Student: A lone lysine stands among the hydrophobic strand residues at this site on Aspergillus phosphoribosylglycinamide formyltransferase 1. How does a nanobody fit there?

The target sequence is: MDAPIRLTVLISGNGSNLQTVIDQTAAGELSVNIVRVLSNRKDAFGLERARRADIPIHYHNLVRYKKQHPATPEGIQAAREEYDAELARLVLADSPEMVACLGFMHVLSPRFLEPLERAKVKIINLHPALPGAFNGAVCSLSSPCCILPDYVY

The starting nanobody is: QVQLQESGGGLVQAGDSLRLSCAASGRTSRTLMLGWFRQAPGKEREFVAGIILLLSETHYADFVKGRFTISRDNVKNTVYLQMNSLKPEDTAVYYCAASDDFGRLDDPEEYSYWGQGTQVTVSS

A model of the two together, with the target as the first chain:
């Protein structure tokens, strides 16, 4: 039998979809190994769901990056780009085959997408952000689909 | 190394229901997407319904309009297409397809494995 698919999950909140994937895996309905759950929010209950399932977790804190830049549109953009670059490094350190955004409310920039594309790691969003988006859309530089909503931090 | 076999096609009257089955065999543990497509004579193959196995997310072509339902029995490695309120326009060969990668459910190029098809004919 082939090894389970190595999956990293990104969340922002309750993690009910994450819990469903955990349950599918435990029931043998899906051959996936969730290697880490990362959140952009410290208080996301999805982190507790992962902890209860013995899945490694990480909180990636944007506030630290914002403090290092002027409170201007340009400074905010630079902070988000540095945040995304480090998020890519954290994700790639686990050697995932795929990344699933399950209720992840952070807009991902090319600073995240480019390193993952170079590593041939596919990024998927299983819940559409915008009218007309398809579930299971592949997120790439030409098809940024992992984002909802833009205002969240 | 995934083999797909459709069954359940046939000749029915308009308004009837029909259930198609797609049995998957071989190395199915890495399958991530399953879809139903159809092709009428002289037309391009078109998407009908698809399911992403992660979260069991489903998507349907606009022409389905609630008449068809995709479902899956993971114990039997079988995907179904329940087709209700059939119309003559639904006459086509129906194909099951599978992918071991994520992508657009409605794009036939995203699928690496295809069945041989089953004919559905709906008379008026």
């Amino acid at each position: 039998m082939d090894a389970p698919i190595r999956l990293t999950v990104l969340i922002s909140g309750n993690g009910s979809n994450l819990q469903t994937v955990i349950d599918q895996t435990a029931a043998g309905e899906l051959s996936v190994n969730i290697v880490r759950v990362l959140s952009n929010r410290k208080d996301a209950f999805g982190l507790e769901r992962a902890r209860r399932a013995d899945i490694p977790i990480h909180y990636h804190n944007l506030v630290r990056y914002k403090k290092q830049h002027p409170a201007t549109p340009e400074g905010i953009q630079a902070a988000r780009e540095e945040y995304d670059a480090e998020l890519a490094r954290l994700v790639l350190a686990d050697s995932p085959e795929m990344v699933a955004c399950l209720g992840f409310m952070h807009v991902l920039s090319p600073r995240f997408l480019e390193p993952l594309e170079r590593a041939k790691v596919k990024i998927i969003n299983l819940h559409p952000a915008l009218p007309g988006a398809f579930n299971g859309a592949v997120c790439s530089l030409s098809s940024p689909c992992c984002i909802l909503p833009d205002y969240v931090y | 190394q995934v083999q797909l076999q459709e069954s359940g096609g046939g000749l029915v009257q308009a308004g009837d229901s029909l259930r198609l089955s797609c049995a998957a065999s071989g190395r199915t543990s890495r399958t991530l997407m399953l879809g139903w497509f159809r092709q009428a004579p002289g037309k391009e193959r078109e998407f009908v319904a698809g399911i992403i196995l992660l979260l069991s997310e489903t998507h349907y072509a606009d022409f389905v309009k609630g008449r068809f339902t995709i479902s899956r029995d993971n114990v039997k490695n079988t995907v179904y297409l329940q087709m209700n309120s059939l119309k003559p326009e639904d006459t086509a060969v129906y194909y099951c397809a599978a992918s071991d990668d994520f992508g657009r459910l409605d794009d036939p190029e995203e699928y690496s494995y295809w069945g041989q098809g089953t004919q559905v004919t709906v008379s008026s």

Tutor: That lysine is target K122, numbering each chain sequentially rather than by an antibody scheme. All structures and outcomes here are model predictions, untested by experiment. Each candidate changes the incumbent, the best binder so far, and the residues it touches are the target's.

Student: Does R30->Q + D100->A gain binding? In CDR1, R30 packs against D2 and I5, hydrogen-bonds to the A3 backbone and salt-bridges E97. D100 in CDR3 has no steady partner.

Tutor: No, a large loss is predicted, with no reliable pose. Glutamine cannot form that salt bridge, though either change could be responsible.

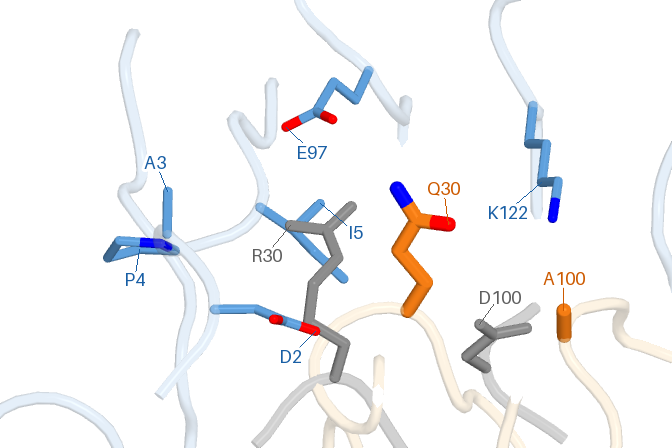
R30->Q + D100->A near target D2, I5 and E97, with old side chains gray, new ones orange and target residues blue. These views use one predicted model apiece and draw its polar contacts as dashes; only those that persist from model to model count as bonds in the text.

Student: Is S29->D + L55->F an improvement or a regression? S29 grazes D2 and S31. In CDR2, L55 lies against N17, T20, V21 and L126, its backbone bonded to Q24.

Tutor: A severe predicted regression, without a trustworthy pose. Aspartate may repel target D2, and phenylalanine may not fit leucine's space.

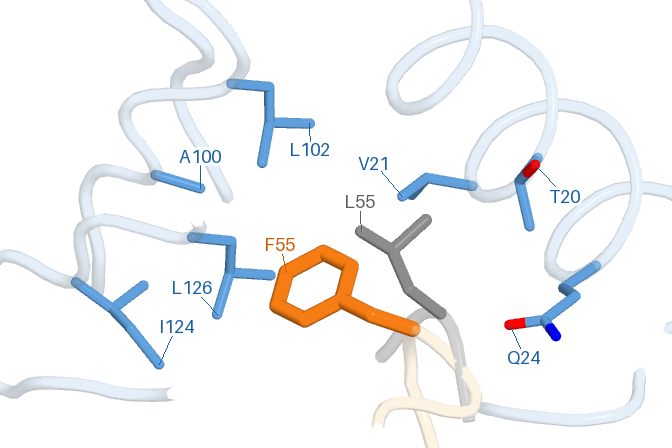
L55->F near target T20, V21, Q24 and L126.

Student: What happens with L54->P + L55->A? L54 rests on V21 and L126, beside L55's helix contacts.

Tutor: Predicted binding falls sharply, and docking is uncertain. Proline constrains the backbone, while alanine offers little hydrophobic surface.

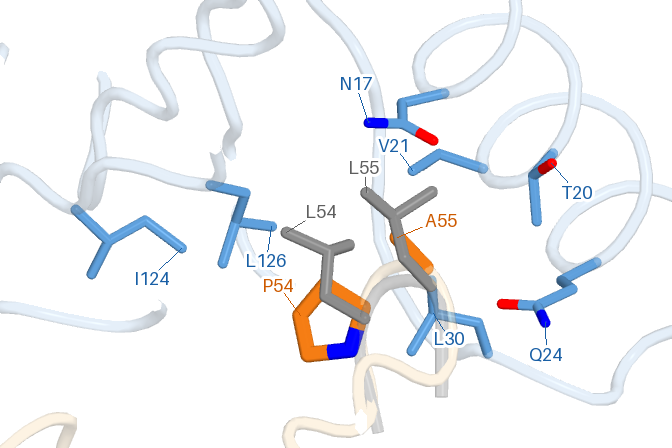
L54->P + L55->A near target V21, Q24 and L126.

Student: Would R30->Y + L53->S be an upgrade? R30 holds E97, and L53 bonds to Q24 through its backbone.

Tutor: No, a major downgrade in the model, with no dependable pose. Serine could keep a backbone bond, so I suspect the lost arginine, though it isn't isolated.

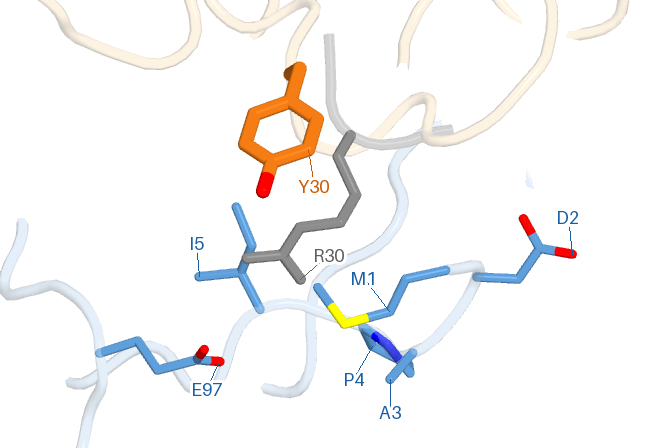
R30->Y near target D2, I5 and E97.

Student: S29->L + I52->M: good idea or bad? S29 only brushes D2 and S31, and I52 in CDR2 packs against G136.

Tutor: Good idea: predicted affinity rises, and this becomes the incumbent. L29 settles against D2 and S31, while M52 has no steady contact. Leucine's extra surface is the likelier explanation.

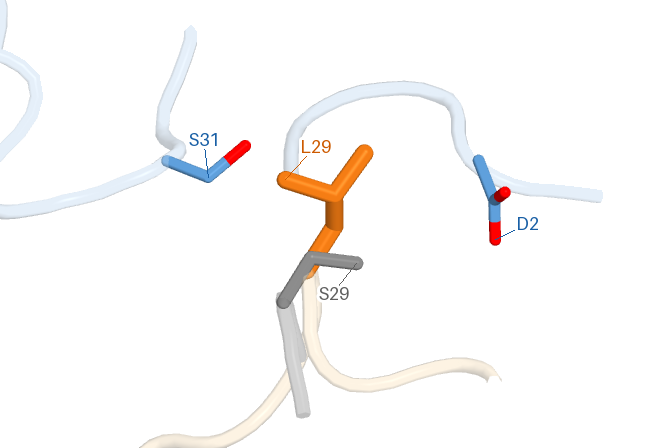
S29->L beside target D2 and S31.

Student: Does R30->K + L32->I + D101->S gain binding? R30 engages A3, I5 and E97, L32 covers I5 and M98, and D101 salt-bridges K122.

Tutor: No, it is predicted to lose heavily, with no convincing pose. Lysine keeps the charge but lacks arginine's broad hydrogen-bonding head, and serine cannot neutralize target K122. Either could matter.

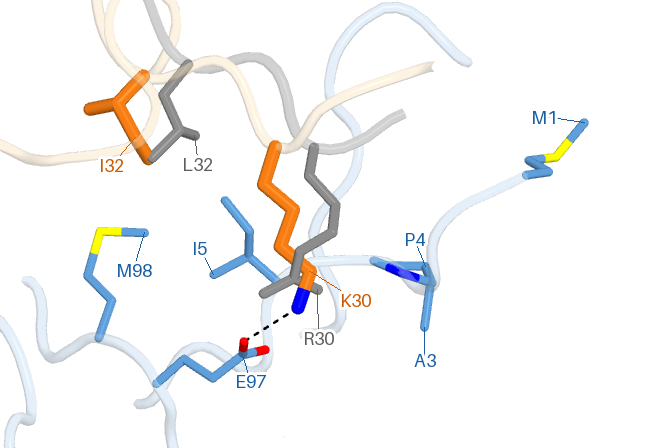
R30->K + L32->I near target I5, E97 and M98.

Student: Improvement or regression for L54->I + S99->A + D106->S? L54 touches V21 and L126; the two CDR3 residues have no regular partners.

Tutor: Neither; it is predicted on par, so the incumbent stays. I54 trades V21 for target L30 and keeps L126, and binder H59 picks up F134. A99 and S106 remain unengaged. One hydrophobic contact seems to replace another.

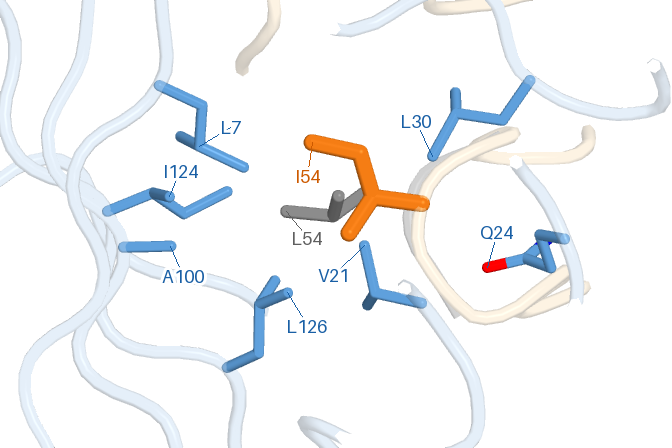
L54->I among target V21, L30 and L126.

Student: What happens with D106->S + S112->D? Neither CDR3 position steadily touches the target.

Tutor: Predicted binding decreases. Both remain out of contact, while binder R27 gains packing on D2 and R30 loses I5. The contacts don't clearly explain the drop.

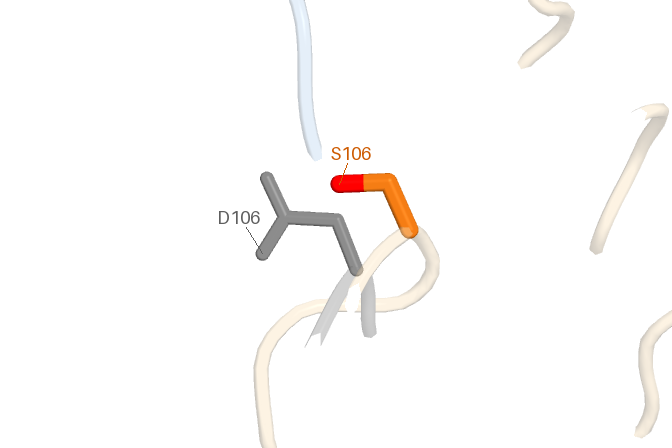
D106->S, with no target residue close enough to draw.

Student: Would L55->F + F102->L be an upgrade? L55 sits against the helix and L126. Binder F102 spans I124, G136, A137 and V138, with a backbone bond to K122.

Tutor: No, a steep predicted downgrade, and the pose is unresolved. Both candidates carrying F55 fare this way, which casts suspicion on the ring.

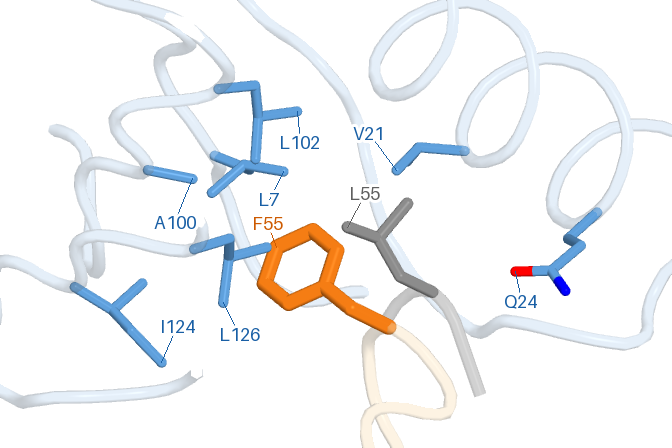
L55->F near target V21, Q24, I124 and L126.

Student: L29->Y + F102->L + G103->V: good or bad? L29 covers D2 and S31, F102 lies across I124 and its neighbors, and G103 skims G136 and V138.

Tutor: Bad; modelled binding drops. Y29 retains only D2, L102 touches M98 and I124, and V103 reaches V138. Reduced packing at binder positions 29 and 102 may outweigh valine's contribution. A pose survives with this leucine, again pointing to F55 in the previous candidate.

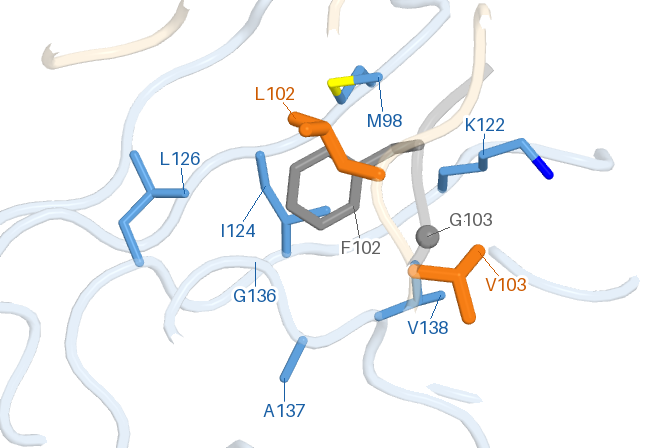
F102->L + G103->V near target M98, I124 and V138.

Student: Does L54->Y + F102->M gain binding? L54 contacts V21 and L126, and F102 the patch around I124.

Tutor: No, the predicted loss is large, with no credible pose. Tyrosine may crowd its niche, and flexible methionine may replace a flat ring poorly.

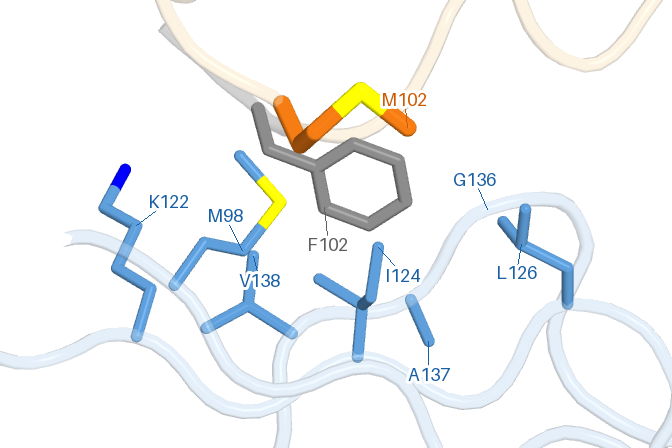
F102->M near target M98, I124 and V138, overlaid on the earlier design's pose.

Student: Is L55->D + R104->T an improvement? L55 packs against N17, T20, V21 and L126, whereas R104 just grazes F134, N135 and G136.

Tutor: A major predicted regression, with docking unsettled. Burying a carboxylate against valine and leucine is probably costly.

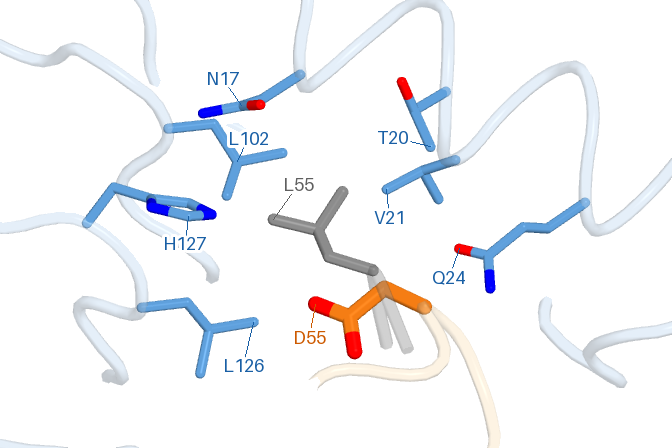
L55->D near target T20, V21 and L126, overlaid on the earlier design's pose.

Student: What happens with L32->I + L54->I + G103->S? L32 touches I5 and M98, L54 touches V21 and L126, and G103 brushes G136 and V138.

Tutor: Predicted binding stays put, as does the incumbent. I32 keeps both partners, I54 takes L30 and L126, and S103 skims F134. Binder L29 loses S31, while R27 and H59 gain packing. Isoleucine looks tolerable at 32, so the earlier loss more likely involves R30->K or D101->S.

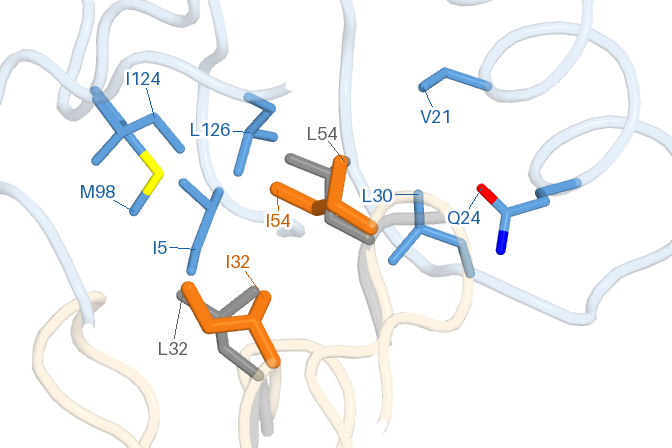
L32->I + L54->I near target I5, M98, L30 and L126.

Student: Would E57->M + D106->S be an upgrade? E57 in CDR2 barely reaches H127, and D106 has no steady partner.

Tutor: Yes, a predicted upgrade, and the new incumbent. M57 packs against P128, while S106 stays unengaged. A nonpolar chain plausibly suits proline better than a charge does, and D106->S brings no gain in its earlier combinations.

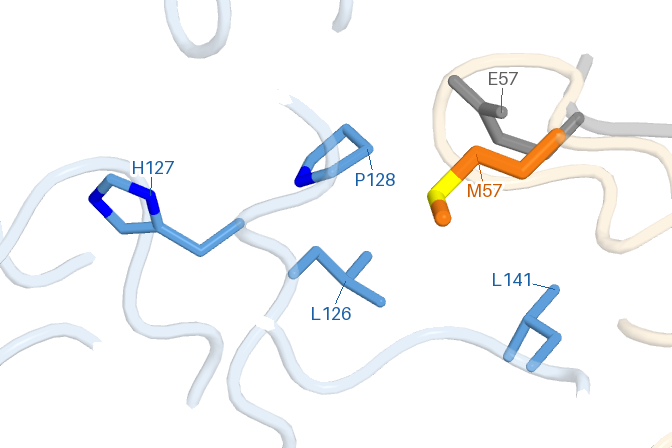
E57->M near target L126, H127 and P128.

Student: T31->I + L54->I + Y111->W: good or bad? L54 rests on V21 and L126; T31 in CDR1 and Y111 in CDR3 lack steady contacts.

Tutor: Good; predicted affinity rises, and it takes over as incumbent. The pose shifts: I54 touches target L30, M57 gains Y151, and H59 packs against D150 and bonds to its backbone. I31 and W111 make no steady contact. Since L54->I also appears in neutral candidates, the gain may be indirect, and no single change earns the credit.

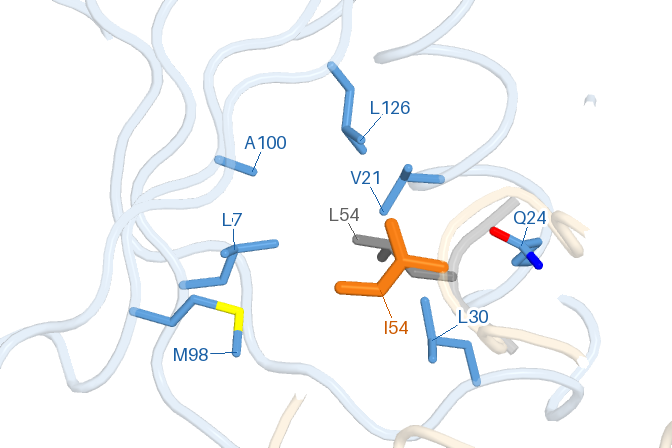
L54->I near target V21, L30 and L126.

Student: Does L55->V + D101->M gain binding? L55 now contacts N17, T20, V21 and Q24, and D101 pairs with K122.

Tutor: No, predicted binding falls a long way, and the pose moves. V55 exchanges V21 for L126, M101 has no steady contact, and binder H59 loses its D150 bond. The missing salt bridge and shorter side chain may both contribute.

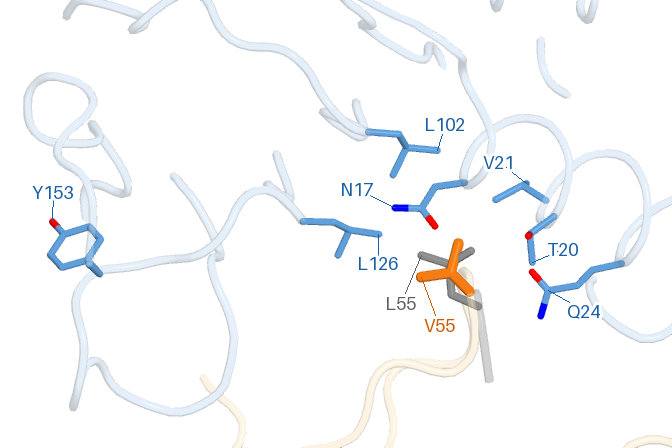
L55->V near target N17, T20, V21 and L126.

Student: Improvement or regression for T28->W + M52->K + L55->Y? T28 has a backbone bond to D2, M52 grazes Y151, and L55 lies along the helix.

Tutor: A large predicted regression, with no reliable pose. Tyrosine may misfit as phenylalanine seems to, though the added tryptophan and charge confound that reading.

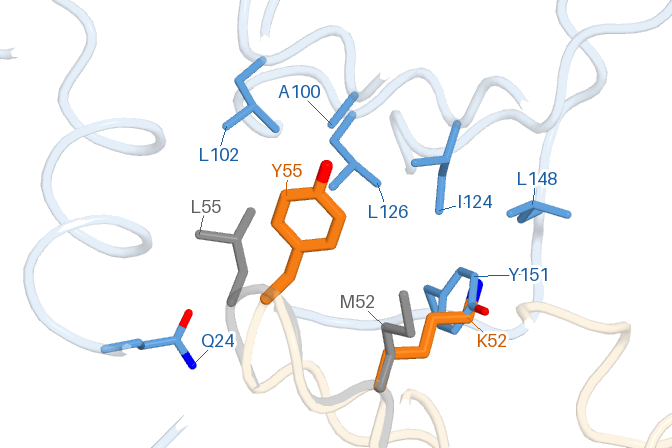
M52->K + L55->Y near target Q24, L126 and Y151, overlaid on the earlier design's pose.

Student: Which design is best overall?

Tutor: The one carrying S29->L + T31->I + I52->M + L54->I + E57->M + D106->S + Y111->W. It is predicted to bind far better than the start, with a confidently modelled interface in which S106 now hydrogen-bonds to target D150.

Its sequence is: QVQLQESGGGLVQAGDSLRLSCAASGRTLRILMLGWFRQAPGKEREFVAGIMLILSMTHYADFVKGRFTISRDNVKNTVYLQMNSLKPEDTAVYYCAASDDFGRLSDPEEWSYWGQGTQVTVSS

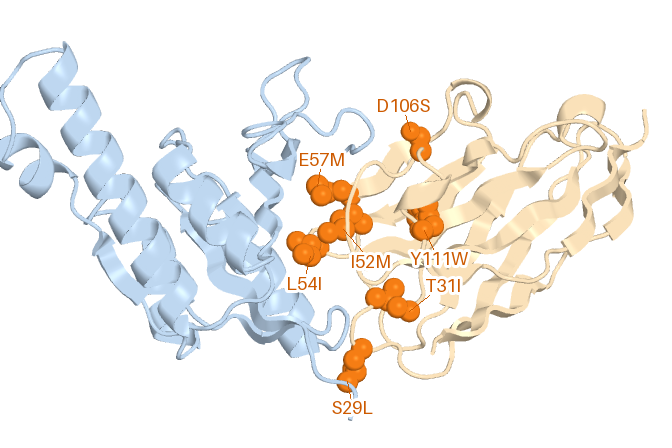
The final complex, target pale blue and binder pale orange, with side chains that differ from the start as orange spheres.

Student: So what does this target want?

Tutor: The predictions favor hydrophobic packing flanked by salt bridges: binder R30 to target E97, and binder D101 to target K122. They favor leucine at binder 55 against target N17, T20 and V21, phenylalanine at 102 on target M98 and I124, and leucine or isoleucine at 32 and 54. Leucine at 29 and methionine at 57 extend the packing, while binder H59 and S106 hydrogen-bond to target D150.

They disfavor removing either salt bridge, proline or tyrosine at 54, and a smaller, aromatic or acidic residue at 55. Every candidate combines changes, so these preferences remain inferences.